# Building an antibody Fv against a Gallaecimonas glutaredoxin

The target is glutaredoxin from Gallaecimonas, possibly one domain of it: MSLKTHLKSGLVYLGIFAGCAGLGWAAVQLPHWLEPNYSTGDFSALQSRFDTPVILFGTSWCPYCAKTRDLLRQNQIPFHEIDAEGSADEQDAYRQMNTKGVPVLVIGDRKIDGYRPEAILEAYRHLQDS

The starting design, an antibody Fv numbered sequentially along each chain: VH: DVQLQESGPSLVKPSQTLSLTCSVTGDSITKFTWSWIRKFPGNRLEYMGFVSKGGITYYNPSLKSRISITRDTSKNQYYLDLNSVTTEDTATYYCANWDGPYWGQGTLVTVSA VL: DIVLTQSPATLSVTPGNSVSLSCRASQSVLSDLHWYQQKSHESPRLLIKYASELESGIPSRFSGSGSGTDFTLSINSVETEDFGMYFCQQRLSLPNTFGGGTKLEIK

Modelled complex:
Amino acid sequence: MSLKTHLKSGLVYLGIFAGCAGLGWAAVQLPHWLEPNYSTGDFSALQSRFDTPVILFGTSWCPYCAKTRDLLRQNQIPFHEIDAEGSADEQDAYRQMNTKGVPVLVIGDRKIDGYRPEAILEAYRHLQDS
Amino acid sequence: DVQLQESGPSLVKPSQTLSLTCSVTGDSITKFTWSWIRKFPGNRLEYMGFVSKGGITYYNPSLKSRISITRDTSKNQYYLDLNSVTTEDTATYYCANWDGPYWGQGTLVTVSA
Amino acid sequence: DIVLTQSPATLSVTPGNSVSLSCRASQSVLSDLHWYQQKSHESPRLLIKYASELESGIPSRFSGSGSGTDFTLSINSVETEDFGMYFCQQRLSLPNTFGGGTKLEIK
Repeated sequence: MSLKTHLKSGLVYLGIFAGCAGLGWAAVQLPHWLEPNYSTGDFSALQSRFDTPVILFGTSWCPYCAKTRDLLRQNQIPFHEIDAEGSADEQDAYRQMNTKGVPVLVIGDRKIDGYRPEAILEAYRHLQDS
Repeated sequence: DVQLQESGPSLVKPSQTLSLTCSVTGDSITKFTWSWIRKFPGNRLEYMGFVSKGGITYYNPSLKSRISITRDTSKNQYYLDLNSVTTEDTATYYCANWDGPYWGQGTLVTVSA
Repeated sequence: DIVLTQSPATLSVTPGNSVSLSCRASQSVLSDLHWYQQKSHESPRLLIKYASELESGIPSRFSGSGSGTDFTLSINSVETEDFGMYFCQQRLSLPNTFGGGTKLEIK
């Protein structure tokens, strides 16, 4: 394996662990009133591949990912989950989100980093109104 | 079919390091998150920690300074090292996957002078 | 750590009767609560995952219910092979934790 591959994989896994343990997600928490609850983008290629506008990037062992799954299920929001530690294709899809940590949720044209219930539910209402 | 087998010493002296191996057959170790779990006399179960599909480790804070979990993907094995053991570490040690259908048979490790 | 309290500690039952085993969490675990059976000299066997999902290969006489803090494992028409220890486990919060177990024994 090349050194570049080990460094990239290590950064992804450090981001996943920090997000699940809250370290990476905590770094984003401090300026909440200064940052938007989501970013916008074109996720249509990814959404077409999985035939859904709602995609969750996470891991099985991440507590905030479990909370996000529960939020989506309780609100009857269908979704596809991509394992950030999964197959090479899944890891590539996660890297394209260009973010640290999990969970990451794509809903329509919105990307939400971390467990943000208000932003998630608003993004889904926005998707349904369009 | 995935199968797990623990191996290592059955007797360890106090202050030594307990080292166990979990050998995995039937699938690649990189496809699962792998745990170490122990059962004390009296049927109390304790979750010790994991190594994820991507090699990320977690250790129970009660064991954090003494525990190390590693893996060797070329041998399809993962390992437990528990340092500075005492008689309170006497238990049956299990390897298992995160989701729980795959468990080893367990290995009793006794810590005694 | 999330504490899981199982009751009763021991449950005596005549084969053919139905039983319910309780697991109560010190705080919500959502539905991330799982049930295992462990017979003497065997490793734990996963029965129910995510509170109510029957694991492949487990007889349909086993079922699970509950969410949040109160969970139940039910065994409809207990068979002689069902006697042993039963443990609940939560995986929502790290460290994962187990209940103290319920021993199911013949009456």

Structures and outcomes alike are computed, not measured: each effect comes from comparing the interface scores that a structure prediction model gives two designs.

## Heavy-chain Thr33 to isoleucine, Lys53 to arginine, Thr57 to methionine

The first design puts isoleucine in place of heavy-chain Thr33, arginine in place of heavy-chain Lys53 and methionine in place of heavy-chain Thr57. Together these swaps are predicted to be tolerated, with no real change, so the starting design stays the baseline. In CDR-H1, Thr33 only grazes the target's Trp61 and Glu85, while Ile33 rests properly against Trp61. In CDR-H2, Lys53 forms a salt bridge with the target's Asp83 and lies against Glu85; Arg53 keeps both and also reaches Gly86. Residue 57 has no steady target contact either way. Arginine probably passes because it carries the same positive charge to an acidic patch.

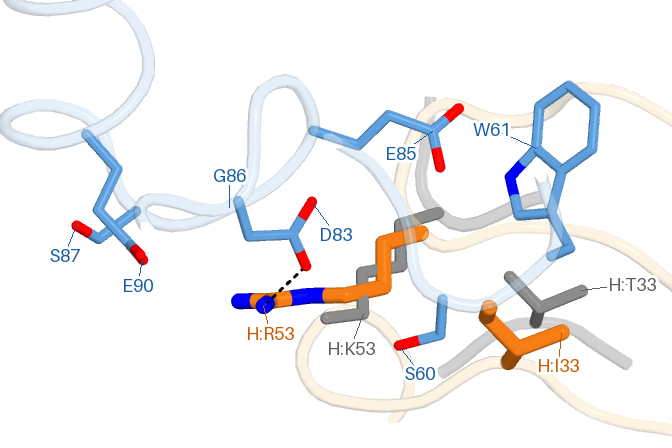
Heavy-chain Lys53 to arginine and Thr33 to isoleucine near target residues Trp61, Asp83 and Glu85, with the old side chains gray, the new ones orange and the target's residues blue. The close-ups each come from a single predicted structure, whose polar contacts are dashed; the text counts only contacts that most of the models share.

## Heavy-chain Thr33 to phenylalanine, light-chain Leu94 to serine

Here phenylalanine takes the place of heavy-chain Thr33, and serine the place of light-chain Leu94 in CDR-L3. The design is a far poorer predicted binder, and the baseline stands. Before the swaps, both residues make only marginal contact with the target's Trp61. Afterwards the model no longer settles on a trustworthy arrangement of the two proteins, so there are no new contacts to compare. Phenylalanine is much bulkier than threonine and may crowd this spot, but serine also removes a greasy side chain, and the two effects can't be separated.

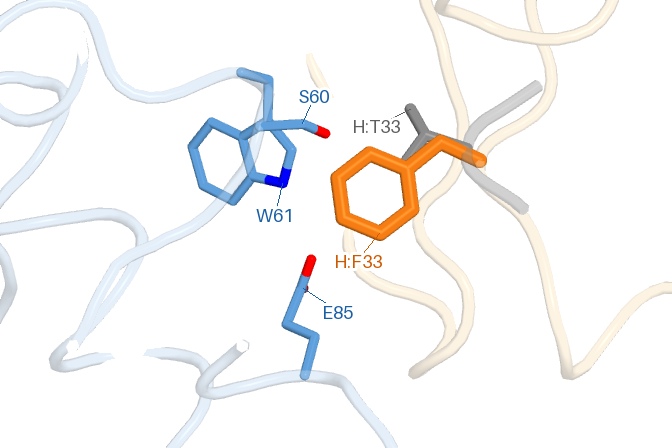
Heavy-chain Thr33 to phenylalanine, laid onto the earlier design's pose, near target residues Ser60, Trp61 and Glu85.

## Heavy-chain Phe50 to isoleucine, Gly54 to proline

Both swaps fall in CDR-H2: isoleucine in place of heavy-chain Phe50 and proline in place of heavy-chain Gly54. The pair is predicted to be severely damaging, and neither is kept. In the baseline, Phe50 lies against the target's Trp61, and the backbone of Gly54 hydrogen-bonds to the target's Glu85. With both changed, the predicted complex loses its definition. Isoleucine is greasy but has no aromatic ring to set against Trp61, which may be part of the cost; the proline could matter as much.

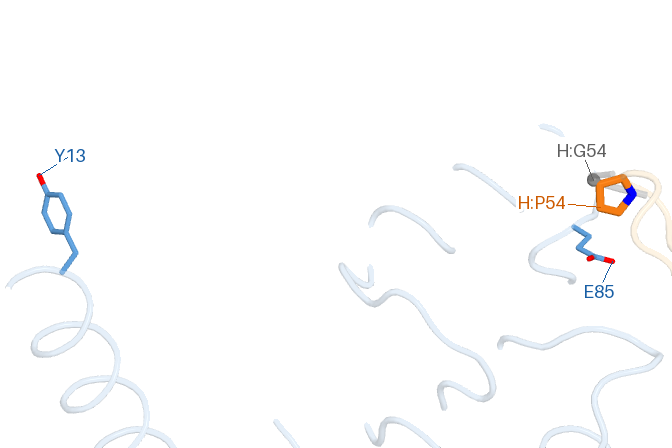
Heavy-chain Gly54 to proline near target residues Tyr13 and Glu85.

## Light-chain Leu30 to aspartate, Asp32 to glutamate

This design changes CDR-L1, with aspartate in place of light-chain Leu30 and glutamate in place of light-chain Asp32. It is a better predicted binder, so both swaps are carried forward into a new baseline. Leu30 lies against Lys67 and Asp70 on a target helix; Asp30 keeps only the contact with Asp70, and puts like charge beside it. Asp32 just brushes the target's Ala66, whereas Glu32 packs against both Ala66 and Asp70, again with like charge nearby. Light-chain Leu94 also gains contact with the target's Pro63. Glutamate's longer side chain may explain the added contact at position 32, but the gain as a whole is surprising, since two acids near Asp70 should repel it.

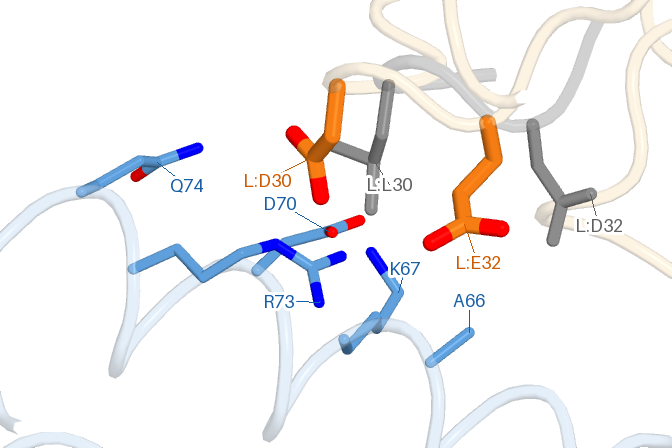
Light-chain Leu30 to aspartate and Asp32 to glutamate near target residues Ala66, Lys67 and Asp70.

## Heavy-chain Phe50 to isoleucine, Gly54 to serine, light-chain Asp30 to asparagine

Isoleucine replaces heavy-chain Phe50 again, now with serine in place of heavy-chain Gly54 and asparagine in place of light-chain Asp30. The result is a far poorer predicted binder, and the baseline is unchanged. Phe50's packing on Trp61, the Gly54 backbone hydrogen bond to Glu85 and Asp30's contact with Asp70 can no longer be traced in a reliable model. Asparagine removes the like charge beside Asp70, yet any relief this brings doesn't rescue the design. The lost aromatic ring at position 50 is again a plausible contributor, though not an isolated one.

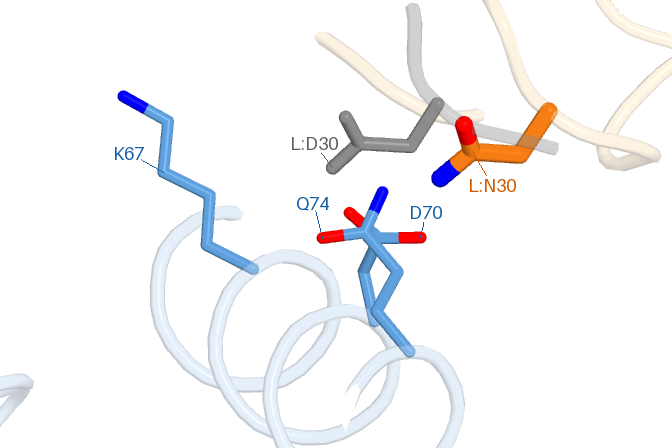
Light-chain Asp30 to asparagine near target residues Lys67, Asp70 and Gln74.

## Heavy-chain Gly54 to threonine, Ile56 to methionine, light-chain Leu92 to phenylalanine

The next design has threonine in place of heavy-chain Gly54, methionine in place of heavy-chain Ile56 and phenylalanine in place of light-chain Leu92. The trio is predicted to be strongly damaging and is dropped. In the baseline, Ile56 of CDR-H2 packs against the target's Trp61, Leu92 of CDR-L3 packs against Lys67, and Gly54 holds its backbone hydrogen bond to Glu85. None of these can be followed into the new design, whose pose is uncertain. Phenylalanine is larger than leucine and may not fit against the helix, but any of the three swaps could be responsible.

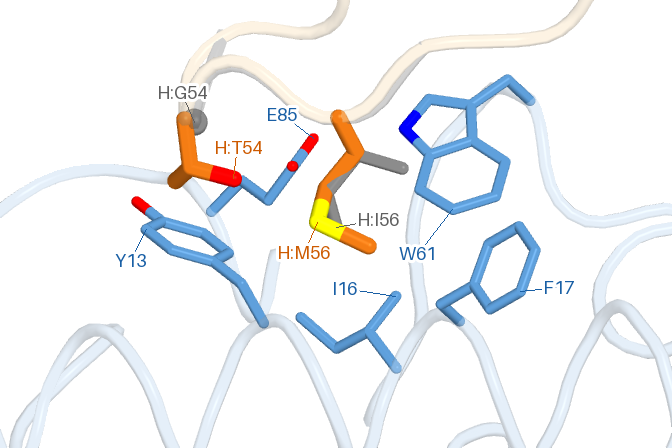
Heavy-chain Ile56 to methionine and Gly54 to threonine, laid onto the earlier design's pose, near target residues Tyr13, Trp61 and Glu85.

## Heavy-chain Phe50 to valine, Lys53 to histidine, Gly54 to valine

Three CDR-H2 positions change at once: valine in place of heavy-chain Phe50, histidine in place of heavy-chain Lys53 and valine in place of heavy-chain Gly54. This is a much poorer predicted binder, and the baseline holds. The swaps touch the packing on Trp61, the salt bridge to Asp83 and the backbone hydrogen bond to Glu85, and no dependable arrangement remains. Histidine is mostly uncharged at neutral pH, so it is likely a weaker partner for Asp83 than lysine, but its share of the loss is unknown.

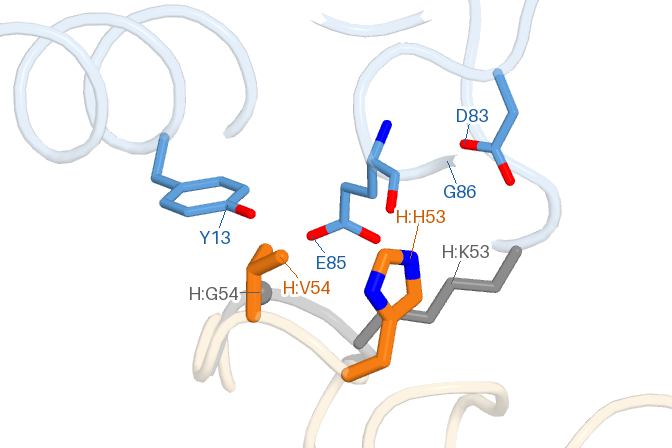
Heavy-chain Lys53 to histidine and Gly54 to valine, laid onto the earlier design's pose, near target residues Asp83, Glu85 and Gly86.

## Heavy-chain Gly54 to tryptophan, Thr57 to tryptophan

Tryptophan goes in twice, in place of heavy-chain Gly54 and of heavy-chain Thr57. The design is predicted to be far worse than the baseline, which is retained. Gly54 offers its backbone to Glu85, while Thr57 has no steady contact with the target. The model gives no reliable view of either tryptophan at the interface. Their sheer bulk is a reasonable suspect, without showing which one does the harm.

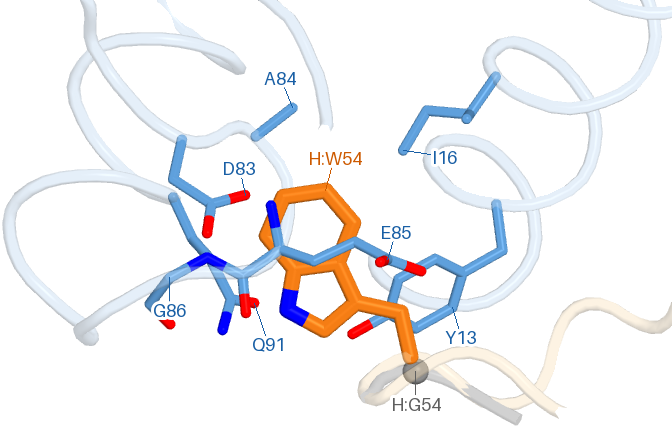
Heavy-chain Gly54 to tryptophan, laid onto the earlier design's pose, near target residues Tyr13, Glu85 and Gln91.

## Heavy-chain Thr57 to valine, light-chain Asp30 to glycine

This design places valine at heavy-chain Thr57 and glycine at light-chain Asp30. It is predicted to perform about as well as the baseline, which therefore stays. Position 57 remains free of steady target contact. Gly30 only grazes Asp70 and Gln74 on the target, but the neighbouring light-chain Ser31 gains a backbone hydrogen bond to Asp70, while Glu32 loses its contact with that residue. The gains and losses around Asp70 may simply offset each other.

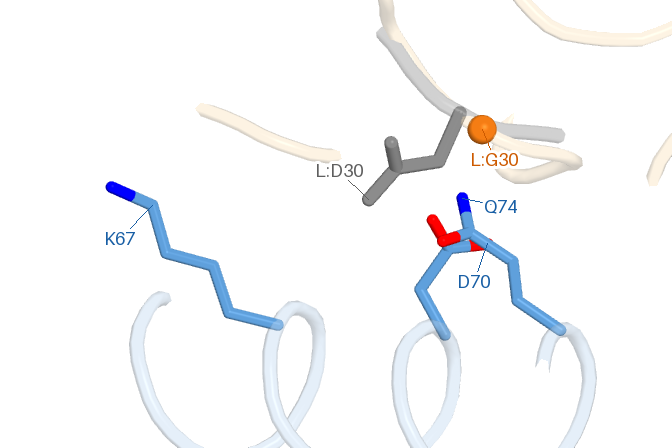
Light-chain Asp30 to glycine near target residues Lys67, Asp70 and Gln74.

## Heavy-chain Gly54 to glutamine, light-chain Glu32 to tyrosine, Leu92 to glutamine

Glutamine replaces heavy-chain Gly54 and light-chain Leu92, and tyrosine replaces light-chain Glu32. Together they make a far poorer predicted binder, and none is adopted. The baseline has Glu32 against Ala66 and Asp70, Leu92 against Lys67 and the Gly54 backbone bonded to Glu85; the altered design gives no clear picture of what follows. Glutamine is more polar than leucine and may pack less well at position 92, but that is only one of three candidates.

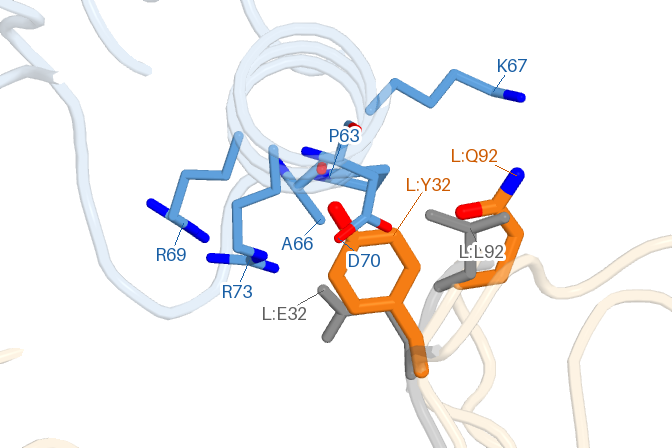
Light-chain Glu32 to tyrosine and Leu92 to glutamine, laid onto the earlier design's pose, near target residues Ala66, Lys67 and Asp70.

## Heavy-chain Lys31 to serine, Gly54 to leucine, Asp99 to glutamate

Now serine stands in place of heavy-chain Lys31, leucine in place of heavy-chain Gly54 and glutamate in place of heavy-chain Asp99. The combination is predicted to be advantageous, and all three swaps enter the baseline. Leu54 keeps the backbone hydrogen bond to Glu85 and adds side-chain packing against the same residue. Position 31 in CDR-H1 has no steady target contact before or after, and residue 99 in CDR-H3 stays at the fringe of Ser60. The extra packing by Leu54 is the likeliest visible source of the gain, though the swaps aren't tested apart.

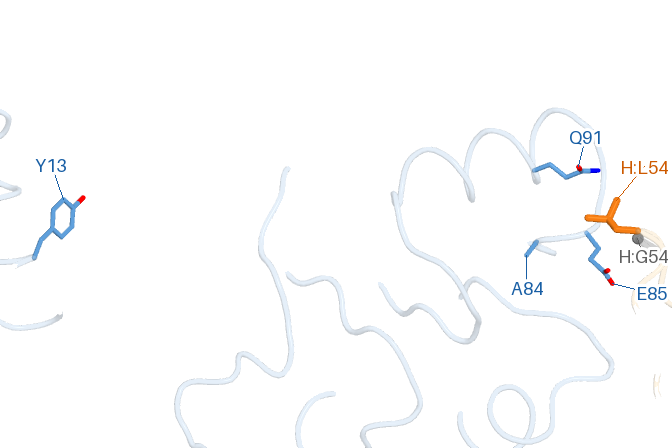
Heavy-chain Gly54 to leucine near target residues Tyr13, Ala84, Glu85 and Gln91.

## Heavy-chain Phe32 to aspartate, Pro101 to glutamate, light-chain Ser93 to glycine

Aspartate replaces heavy-chain Phe32 in CDR-H1, glutamate replaces heavy-chain Pro101 in CDR-H3 and glycine replaces light-chain Ser93 in CDR-L3. This is a better predicted binder, and all three swaps join the baseline. None of these positions has a steady contact with the target, before or after, so the contacts don't explain the improvement. An indirect effect on the loops is possible, but nothing here shows it.

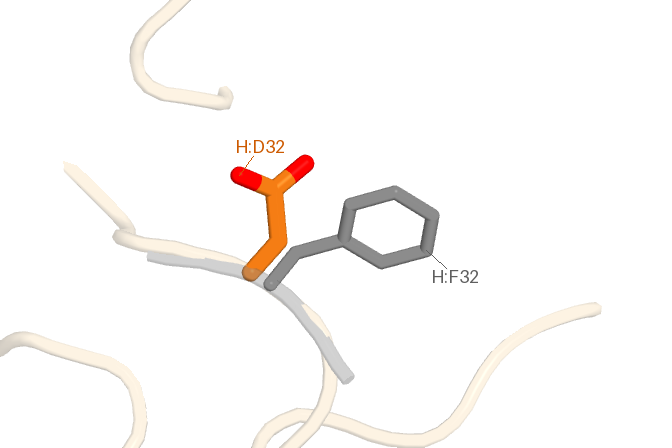
Heavy-chain Phe32 to aspartate, with no target residue close enough to be drawn.

## Heavy-chain Trp98 to leucine, light-chain Asp30 to threonine, Leu92 to glutamate

This design has leucine in place of heavy-chain Trp98, threonine in place of light-chain Asp30 and glutamate in place of light-chain Leu92. It is predicted to be far poorer, and the baseline remains. Trp98, in CDR-H3, packs on the target's Ser60 and Trp61, and its side chain hydrogen-bonds to the backbone of Ser60. Leu92 packs on Ala66 and Lys67, and Asp30 on Asp70. With all three altered, the complex is no longer confidently placed. Leucine can't make a side-chain hydrogen bond, which may account for some of the loss.

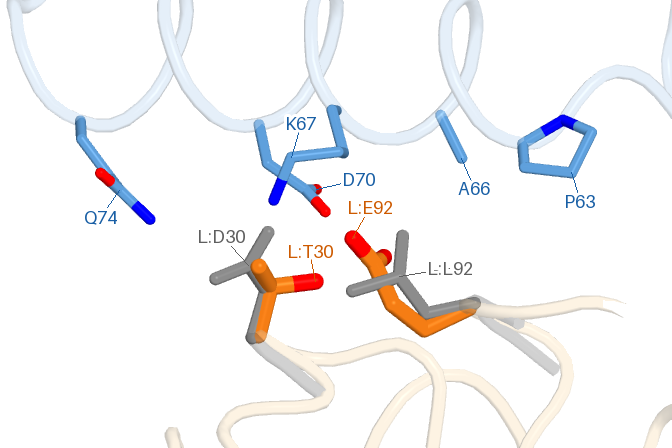
Light-chain Leu92 to glutamate and Asp30 to threonine, laid onto the earlier design's pose, near target residues Ala66, Lys67 and Asp70.

## Heavy-chain Thr33 to asparagine, Lys53 to histidine, light-chain Leu92 to glutamine

Asparagine takes the place of heavy-chain Thr33, histidine of heavy-chain Lys53 and glutamine of light-chain Leu92. The set is predicted to be heavily damaging, and the baseline is kept. There, Thr33 packs on Trp61, Lys53 pairs with Asp83, and Leu92 covers Ala66 and Lys67. The new model is too uncertain to show what replaces them. A weaker charge pairing at position 53 is one plausible reason among several.

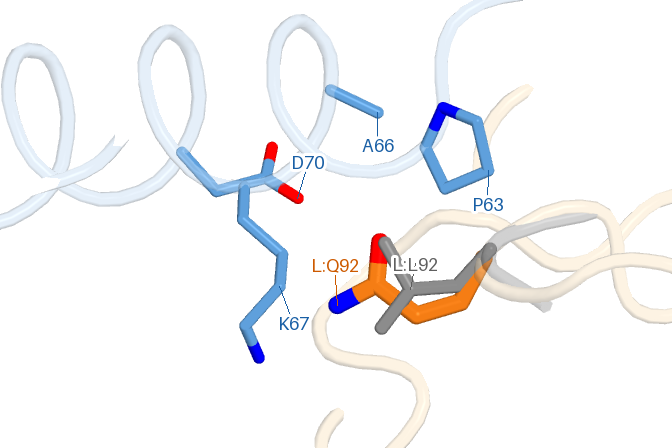
Light-chain Leu92 to glutamine, laid onto the earlier design's pose, near target residues Pro63, Ala66, Lys67 and Asp70.

## The best design

The best design is the one that adds heavy-chain Asp32 and Glu101 and light-chain Gly93 to the earlier gains: heavy-chain Ser31, Leu54 and Glu99, and light-chain Asp30 and Glu32. It is a far better predicted binder than the starting design, though its modelled interface is only moderately certain.

The final sequences: VH: DVQLQESGPSLVKPSQTLSLTCSVTGDSITSDTWSWIRKFPGNRLEYMGFVSKLGITYYNPSLKSRISITRDTSKNQYYLDLNSVTTEDTATYYCANWEGEYWGQGTLVTVSA VL: DIVLTQSPATLSVTPGNSVSLSCRASQSVDSELHWYQQKSHESPRLLIKYASELESGIPSRFSGSGSGTDFTLSINSVETEDFGMYFCQQRLGLPNTFGGGTKLEIK

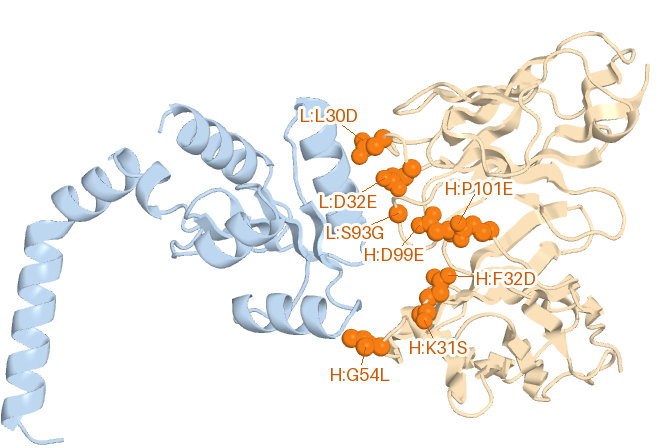
The whole final complex, with the target pale blue, the binder pale orange and the side chains that differ from the start shown as orange spheres.

## What this target wants from a binder

The predictions favor a greasy, partly aromatic heavy-chain surface around the target's Trp61. Phe50, Ile56 and Trp98 all pack there, and every design that changes one of them fares far worse, though always alongside other swaps. At heavy-chain position 33, threonine or isoleucine is acceptable, while phenylalanine and asparagine appear only in poor designs.

Beside this patch, heavy-chain position 53 calls for a positive charge to meet Asp83. Lysine and arginine both keep the salt bridge; histidine is best avoided. At position 54, leucine is the favored choice, retaining the backbone bond to Glu85 and adding contact. Proline, serine, threonine, valine, tryptophan and glutamine all occur in much poorer designs, but never alone, so leucine's success doesn't mean that any greasy residue will do.

On the light chain, leucine at position 92 suits Ala66 and Lys67; phenylalanine, glutamine and glutamate there all accompany large predicted losses. Leu94, which comes to rest on Pro63, also looks worth keeping. Aspartate at 30 and glutamate at 32 are favored as a pair despite sitting near Asp70, so charge alone is a poor guide here. Glycine at 30 is tolerated.

Finally, positions without steady contact aren't all alike. Heavy-chain position 57 accepts methionine or valine with little effect, while the swaps at heavy-chain 32 and 101 and light-chain 93 come with a gain that the contacts leave unexplained.